# Reshaping a minibinder against a GCN5-related N-acetyltransferase

The target, a GCN5-related N-acetyltransferase from Flavobacteriaceae: MSVKFSTDKSKLDLDKIQQYISNESYWGEGRTLEEVKITIDNSFCFGLYTENGAQIAFSRVVTDHILFAYLMDVIVFTEFQGKGYGKQLVEYIMTNELLKKVKTIALKTKDAHSLYERYGFKKVGDSEFWMSIDKIKL

The starting design, a 78-residue minibinder: SIEEIEEKLRDLSKDFNSVKNGYALGGDATPEEKEGIYQRAAASLAEFEKVLKENPGVSDDFKKKFARKKELLERMKQ

This is the structural model for those sequences.
Amino acid sequence: MSVKFSTDKSKLDLDKIQQYISNESYWGEGRTLEEVKITIDNSFCFGLYTENGAQIAFSRVVTDHILFAYLMDVIVFTEFQGKGYGKQLVEYIMTNELLKKVKTIALKTKDAHSLYERYGFKKVGDSEFWMSIDKIKL
Amino acid sequence: SIEEIEEKLRDLSKDFNSVKNGYALGGDATPEEKEGIYQRAAASLAEFEKVLKENPGVSDDFKKKFARKKELLERMKQ
Repeated sequence: MSVKFSTDKSKLDLDKIQQYISNESYWGEGRTLEEVKITIDNSFCFGLYTENGAQIAFSRVVTDHILFAYLMDVIVFTEFQGKGYGKQLVEYIMTNELLKKVKTIALKTKDAHSLYERYGFKKVGDSEFWMSIDKIKL
Repeated sequence: SIEEIEEKLRDLSKDFNSVKNGYALGGDATPEEKEGIYQRAAASLAEFEKVLKENPGVSDDFKKKFARKKELLERMKQ
């Protein structure tokens, strides 16, 4: 069945996104609907949909459009998992005009390295340039 | 303590969710890679169940989490 890509935030299933992030992700336990709305309001959002409008997948990018973009909250909803939709969504993001000028595109992942390496992502390793404070309990 | 045990259960829940995320985003993994992901998820869930059975005093929310994860593990075979 064909799928539809969209960056239209009005199509986002906010409750489904929140429930998945809070209950099924390894990175977002306890995230509230209010917090999800704040993150969506401050991000460029990508969705994948069935022909009937059901949301298959979601992601968001935080960016200044020129120097830096951070890819976050990459989700394939449970009923659509294991069917290649994650790859389709990431490809849609990585070929999007939003990222064309951006000098640095970054993300964090625990178990999906091979997916992102296909698009040129590399582990930062012992970088002397990257510093962070992480307040999220791993 | 109950607090320490519940923290351990949350960590195990995150481990399961992380392994499942690899499955969720994958789609062109070989049958061997998919089986490996399944076995890692199953092992994480088995440890979660063991801790839960040994500590009946933890919040009932962990029983609900276990039931949901068991359902999700079975879907990974489909």

The site on the target spans Glu24 to Tyr26, a glycine-rich stretch from Gln81 to Lys87, nonpolar Val74 and Leu115, and charged Lys110 and Asp111. The binder meets it mainly through its first helix, with help from the following loop and the third helix. Every structure and outcome here is computed, and none is measured.

## G22I

Problem: Binder Gly22, in the first helix, only grazes target Asp111. What does isoleucine do here?

Solution: The variant is predicted to bind better and becomes the working design. Ile22 rests against Asp111, probably filling space that glycine leaves empty. Elsewhere, binder Asp11 gains a salt bridge to target Lys137, and binder Gly26 a backbone hydrogen bond to target Gly84.

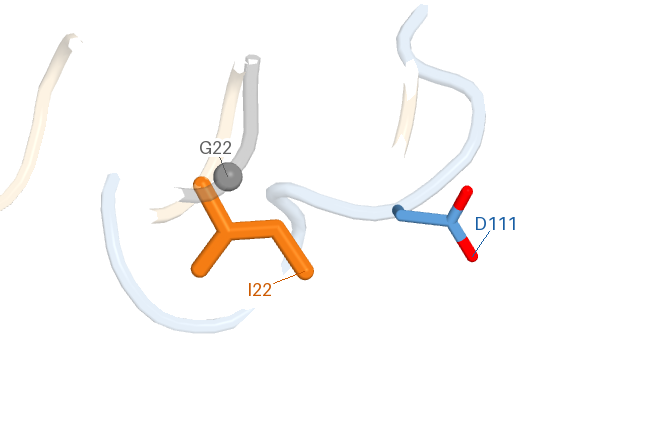
G22I beside target Asp111, with the old side chain gray, the new one orange and target residues blue. Each close-up shows one of several predicted models, with close polar atoms joined by dashes; the description keeps to bonds found in a majority of the models.

## L25H

Problem: Binder Leu25, at the end of the first helix, lies against target Val74 and Leu115. How does histidine compare?

Solution: It is expected to be a much weaker binder. His25 keeps those neighbors, adds target Ile75 and Val76, and hydrogen-bonds to the Val74 backbone, while binder Gly26 loses its bond to target Gly84. One likely cause is that a rigid, polar ring fits this nonpolar pocket poorly.

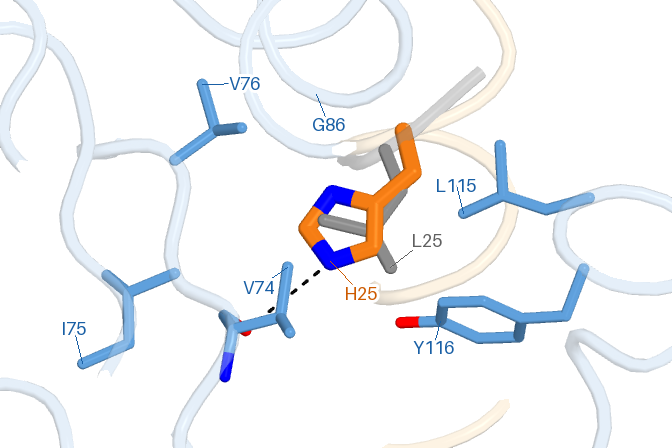
L25H among target Val74, Ile75, Val76 and Leu115.

## D15Q

Problem: Binder Asp15, in the first helix, forms a salt bridge with target Lys110. What happens with neutral glutamine?

Solution: Predicted binding is about the same, so Asp15 stays. Gln15 has no lasting target contact, though binder Lys14 gains contact with target Tyr26 and binder Leu25 a backbone bond to target Lys87. The bridge seems to contribute little.

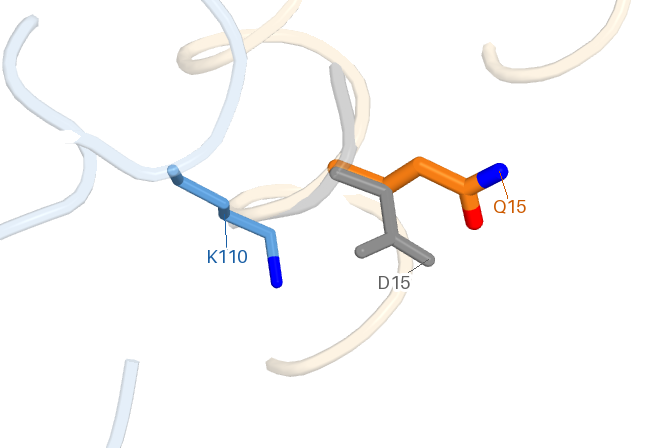
D15Q near target Lys110.

## Y23W

Problem: Binder Tyr23, in the first helix, covers target Gln81 and Gly82 and bonds to Gly82 backbone to backbone. How does tryptophan fare?

Solution: This variant is predicted to bind more tightly and is carried forward. Trp23 covers the same residues. The backbone bond to Gly82 now comes from binder Ala24, and binder Leu25 both touches and backbone-bonds to target Gly86. The broader ring may seat the helix end more snugly on the glycine-rich stretch.

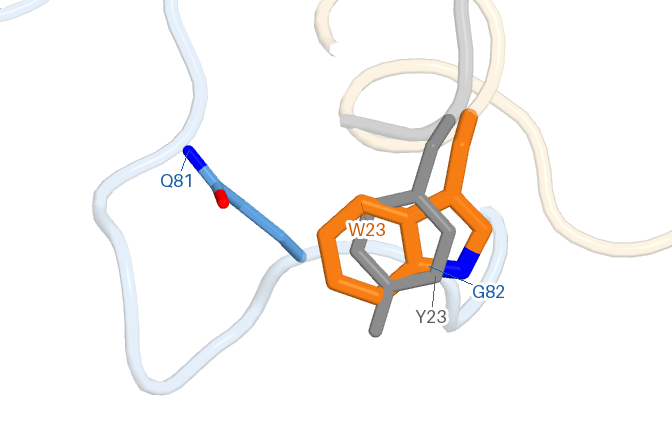
Y23W against target Gln81 and Gly82.

## N21E and G26S

Problem: Binder Asn21, in the first helix, touches target Tyr26. Binder Gly26, in the following loop, makes backbone bonds with target Lys83 and Gly84. What do glutamate and serine bring, respectively?

Solution: The pair is predicted to bind far worse. Glu21 hydrogen-bonds to Tyr26, but Ser26 merely brushes target Leu115, and the backbone bonds to target Gly82, Lys83, Gly84 and Gly86 disappear. The helix end seems to slip in this design, though neither replacement can be blamed alone.

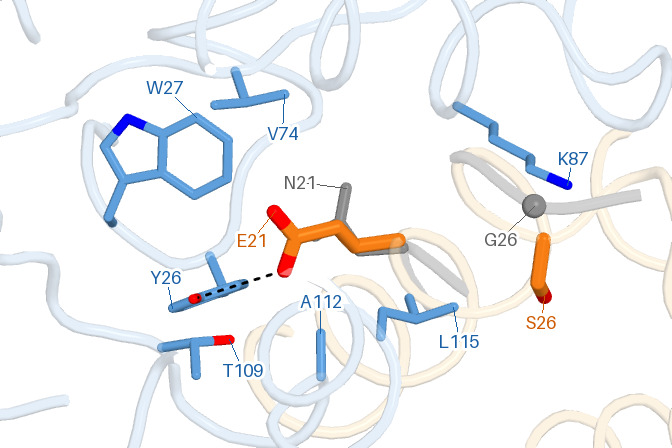
N21E and G26S with target Tyr26, Trp27, Lys87 and Leu115.

## L25Y and R75E

Problem: Binder Leu25 contacts target Val74, Gly86 and Leu115. Binder Arg75, in the third helix, touches target Thr78 and bonds to its backbone. What follows from tyrosine at 25 and glutamate at 75?

Solution: A much weaker binder is expected. Tyr25 bonds to the Val74 backbone and reaches target Val76 and Ala112, while Glu75 hardly meets Thr78. Crowding in the pocket, the lost arginine contact, or both could be responsible.

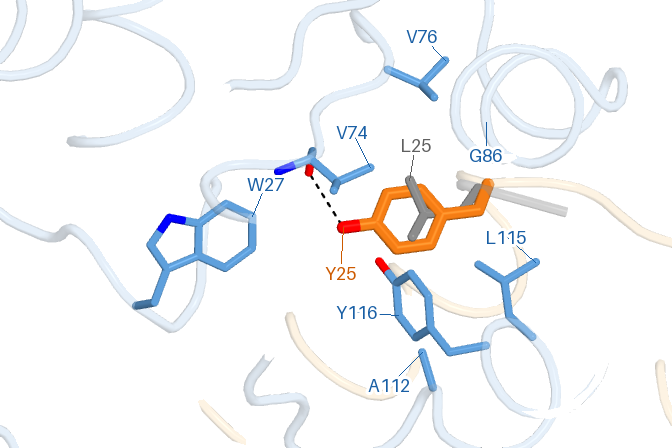
L25Y among target Val74, Val76, Ala112 and Leu115.

## R10M and R40L

Problem: Binder Arg10, in the first helix, skims target Glu29. Binder Arg40, in the second, forms a salt bridge with target Asp111. How do methionine at 10 and leucine at 40 compare?

Solution: The variant is predicted to bind more weakly. Met10 leans on Glu29, but Leu40 has no stable target contact. Removing positive charge near these acidic residues is a plausible cost, although the replacements are not separated.

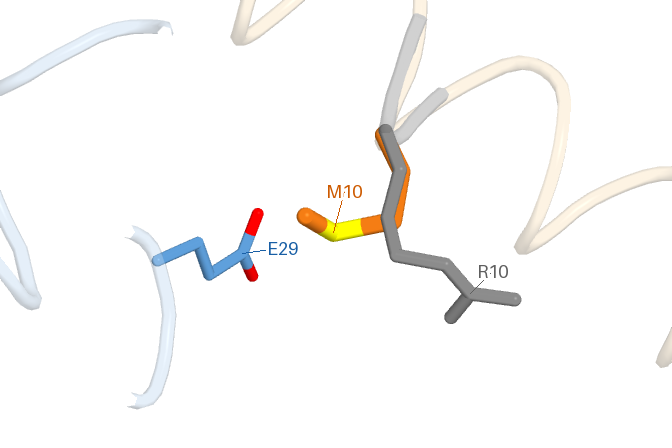
R10M beside target Glu29.

## D15Q with Trp23 present

Problem: Binder Asp15 still pairs with target Lys110. What does glutamine do now that the working design carries Trp23?

Solution: Again, predicted binding is essentially unchanged, and the replacement is set aside. Gln15 finds no regular partner, which reinforces the inference that this bridge is dispensable.

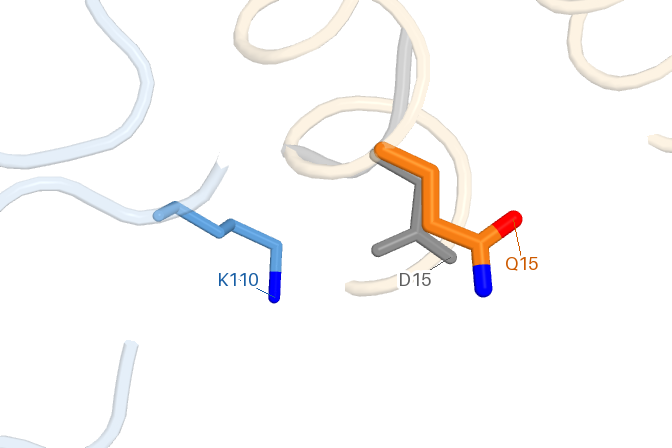
D15Q and target Lys110.

## N17L and W23I

Problem: Binder Asn17, in the first helix, bonds to the backbone of target Glu24 and Ser25 and touches target Tyr26. Binder Trp23 covers target Gln81 and Gly82. What do leucine at 17 and isoleucine at 23 do?

Solution: Together they are predicted to bind much more weakly. Leu17 lies against the same target residues without hydrogen bonds. Ile23 scarcely reaches Gly82, and binder Ala24 loses its backbone bond there. Losing the broad ring is a reasonable suspect, but it is not isolated.

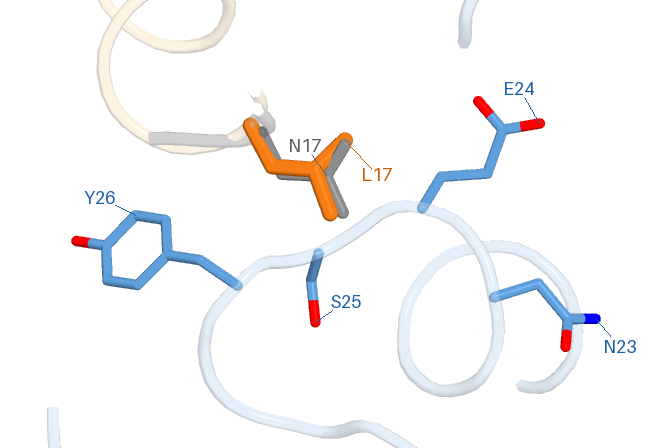
N17L beside target Glu24, Ser25 and Tyr26.

## R10K, A24Y, L25N and G26E

Problem: Binder Arg10 skims target Glu29. Binder Ala24, Leu25 and Gly26 make backbone bonds along target Gly82 to Lys87, with Ala24 against target Gln81 and Leu25 in its pocket. How do lysine, tyrosine, asparagine and glutamate fare, in that order?

Solution: The variant is expected to be a far weaker binder. It cannot be placed reliably on the target, so its contacts are unknown. Adding bulk, polarity and charge to this close-fitting segment may be too disruptive.

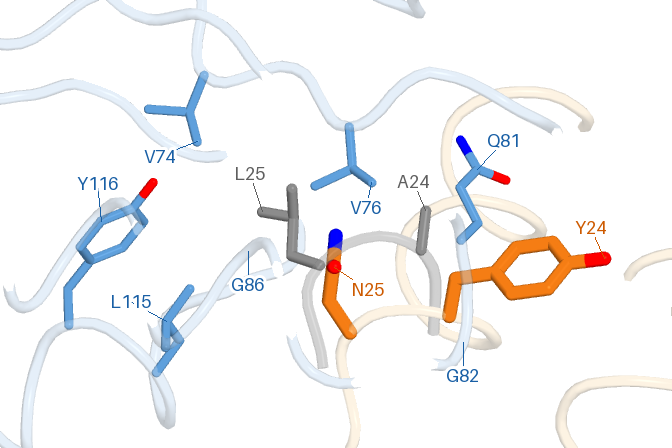
L25N and A24Y with target Val74, Gln81, Gly82 and Leu115.

## A24S and L25H

Problem: Binder Ala24 touches target Gln81 and backbone-bonds to Gly82, while binder Leu25 backbone-bonds to target Gly86 and Lys87. What happens with serine at 24 and histidine at 25?

Solution: This combination is predicted to bind far worse. Ser24 still touches Gln81 and His25 bonds to the target Val74 backbone, but the bonds to Gly82 and Gly86 go. Histidine's earlier result alone makes it the likelier cause.

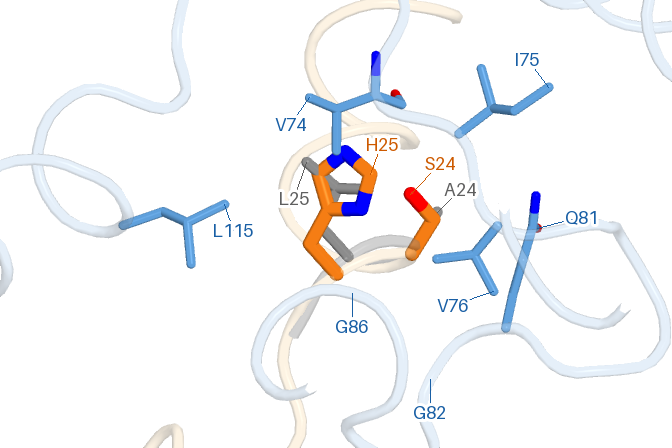
L25H and A24S near target Val74, Gln81, Gly82 and Gly86.

## N17L and K20Y

Problem: Binder Asn17 bonds to the backbone of target Glu24 and Ser25. Binder Lys20, a helical turn along, hydrogen-bonds to target Tyr20. What comes of leucine at 17 and tyrosine at 20?

Solution: The variant is expected to be a stronger binder and becomes the working design. Leu17 nestles against target Glu24 and Tyr26, and the binder's new Tyr20 lies on target Gln81 and hydrogen-bonds to it. Binder Leu25 also reaches target Val76. Added nonpolar contact probably outweighs the lost bonds, with the credit belonging to the pair.

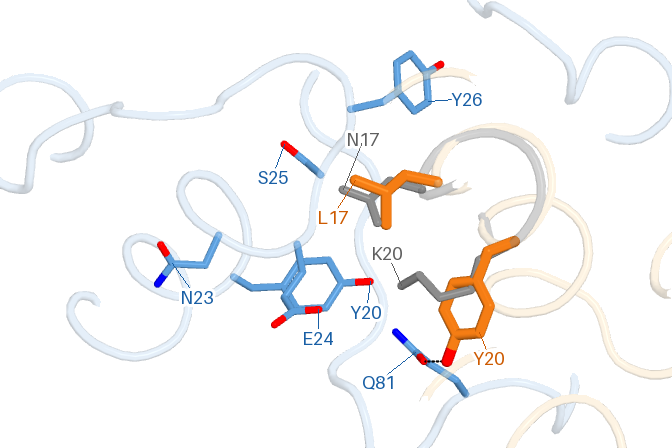
N17L and K20Y with target Tyr20, Glu24, Tyr26 and Gln81.

## D15E, Y20N, I22G and W23Y

Problem: Binder Asp15 pairs with target Lys110, binder Ile22 touches target Asp111, and binder Tyr20 and Trp23 lie on target Gln81. What do glutamate at 15, asparagine at 20, glycine at 22 and tyrosine at 23 do?

Solution: They are predicted to bind worse. Glu15 forms no bridge, Asn20 and Gly22 make only glancing contact, and Tyr23 still covers Gln81. The result fits the undoing of earlier gains at 22 and 23, though no single replacement is isolated.

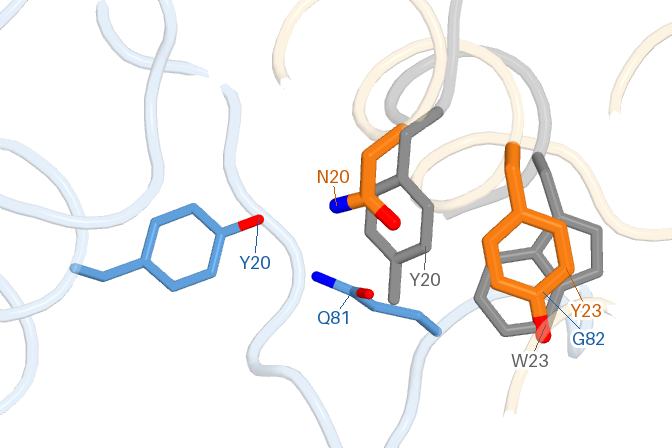
W23Y and Y20N beside target Tyr20, Gln81 and Gly82.

## N21E

Problem: Binder Asn21 now only brushes target Tyr26 and Trp27. What does glutamate do by itself?

Solution: The variant is predicted to bind about as well and is not kept. Glu21 extends toward target Val74, Thr109 and Ala112, but all its contacts are faint, probably too faint to matter.

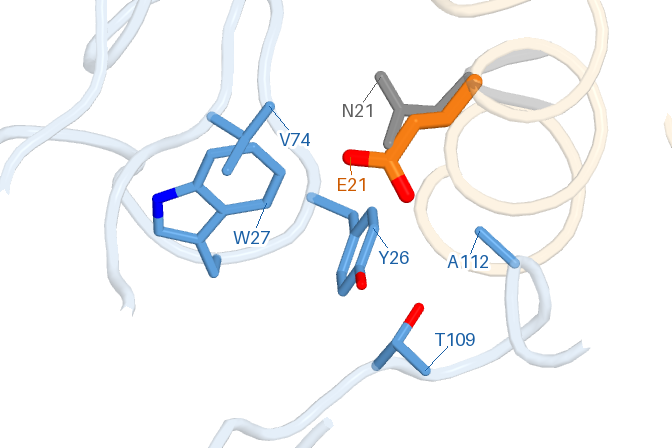
N21E near target Tyr26, Trp27, Val74, Thr109 and Ala112.

## D11A, L17Y, I22L and L25F

Problem: In the binder's first helix, Asp11 pairs with target Lys137, Leu17 touches target Glu24 and Tyr26, Ile22 meets target Asp111, and Leu25 fills its pocket. How do alanine, tyrosine, leucine and phenylalanine compare, in that order?

Solution: A weaker binder is expected. Ala11 drops the bridge, Tyr17 loses Tyr26, and Leu22 adds target Ala112. Phe25 keeps its backbone bonds but loses contact with target Leu115. Any replacement could contribute, though it again appears that rings suit position 25 poorly.

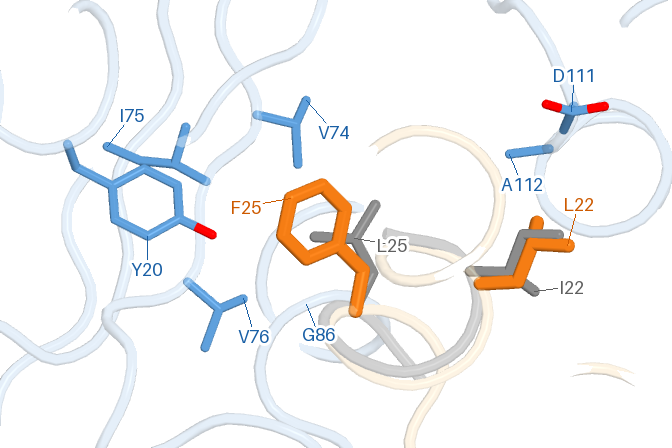
L25F and I22L with target Val74, Val76, Asp111 and Ala112.

## G26S

Problem: Binder Gly26 makes backbone bonds with target Lys83 and Gly84. What does serine do alone?

Solution: Predicted binding holds roughly level, and Gly26 stays. Ser26 retains the bond to Gly84 but not to Lys83, so this design seems to have room for a small side chain here.

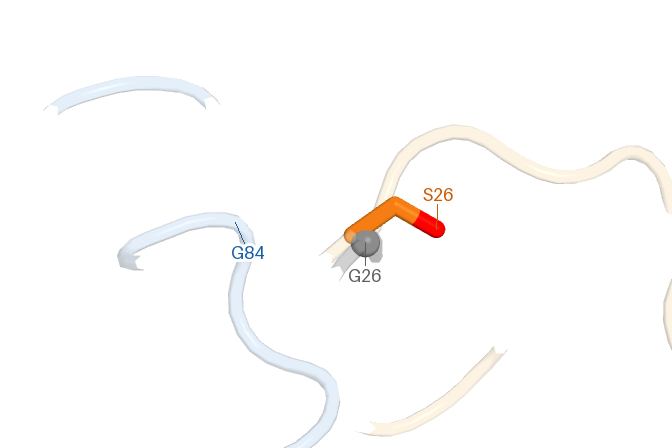
G26S beside target Gly84.

## A29L

Problem: Binder Ala29, in the loop after the first helix, has no persistent target contact. How does leucine fare?

Solution: The variant is expected to bind much as before and is set aside. Leu29 also stays clear of the target, which likely explains the lack of effect.

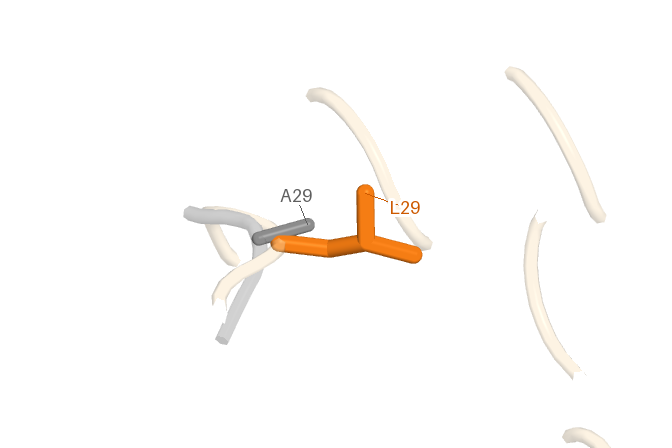
A29L, with no target residue close enough to draw.

## D15Q, N21E, G26S and M76I

Problem: Binder Asp15 pairs with target Lys110, binder Asn21 brushes target Tyr26 and Trp27, and binder Gly26 bonds to target Lys83 and Gly84. Binder Met76, in the third helix, has no regular target contact. What do glutamine, glutamate, serine and isoleucine do together, in that order?

Solution: The variant is predicted to bind more tightly and becomes the working design. Gln15 and Glu21 touch the target lightly, Ser26 preserves the backbone bonds, and Ile76 stays out of contact. Binder Arg68 gains a hydrogen bond to target Thr78, but it also does so in variants that bring no gain.

The contacts do not explain this result, and M76I is never tested alone. N21E with G26S is predicted to bind far worse in an earlier design, so their effect seems to depend on the surrounding sequence.

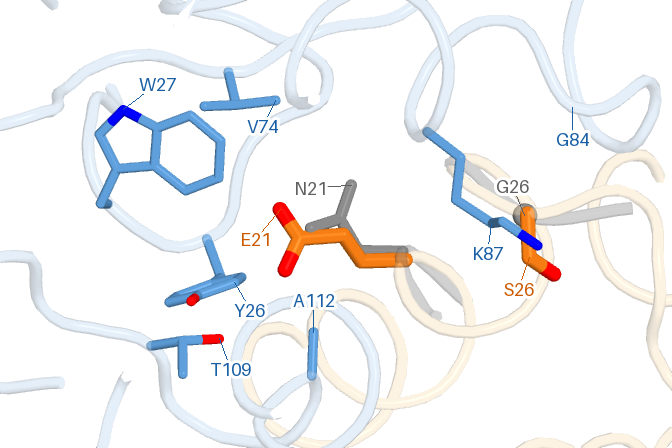
G26S and N21E with target Tyr26, Trp27, Gly84 and Lys87.

## D28F and R40H

Problem: Binder Asp28, in the loop, forms a salt bridge with target Lys87, and binder Arg40 forms one with target Asp111. What happens with phenylalanine at 28 and histidine at 40?

Solution: The variant is predicted to bind far more weakly and is not kept. No trustworthy bound arrangement emerges. Removing these complementary charges may destabilize the interface, but their separate roles are unresolved.

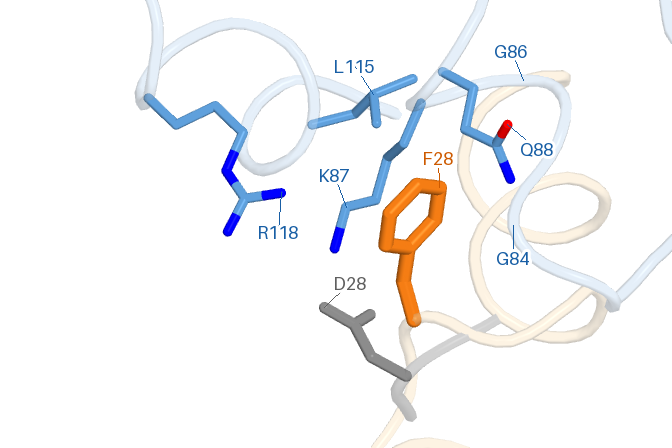
D28F, laid onto the earlier design's pose, near target Lys87, Leu115 and Arg118.

## The resulting design

The best design carries D15Q, N17L, K20Y, N21E, G22I, Y23W, G26S and M76I. It is predicted to bind far better than the starting design, and its interface is modelled with confidence.

Its sequence: SIEEIEEKLRDLSKQFLSVYEIWALSGDATPEEKEGIYQRAAASLAEFEKVLKENPGVSDDFKKKFARKKELLERIKQ

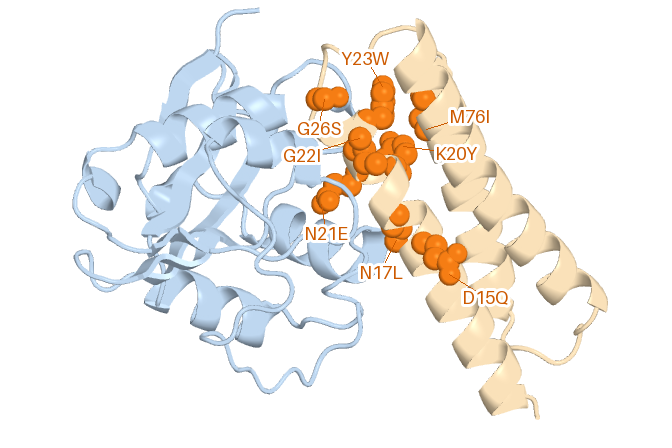
The whole final complex, with the target pale blue, the binder pale orange and side chains that differ from the start as orange spheres.

## What this target wants from a binder

The predictions favor a helix whose end sits closely on the target's glycine-rich stretch, with binder positions 24 to 26 making backbone hydrogen bonds. They favor small residues at 24 and 26, and leucine at 25 against target Val74, Val76 and Leu115. Every variant with a ring or polar side chain at 25 is predicted to bind worse, even when it adds a hydrogen bond.

Along the same helix, they favor tryptophan at 23 over target Gln81 and Gly82, isoleucine at 22 against target Asp111, and the pairing of leucine at 17 with tyrosine at 20.

Binder Asp28 and Arg40, opposite target Lys87 and Asp111, look worth keeping, though that evidence comes only from combined replacements. Binder positions 15 and 29 appear tolerant. Above all, the predictions argue against shrinking the ring at 23 or disturbing the fit from 24 to 26.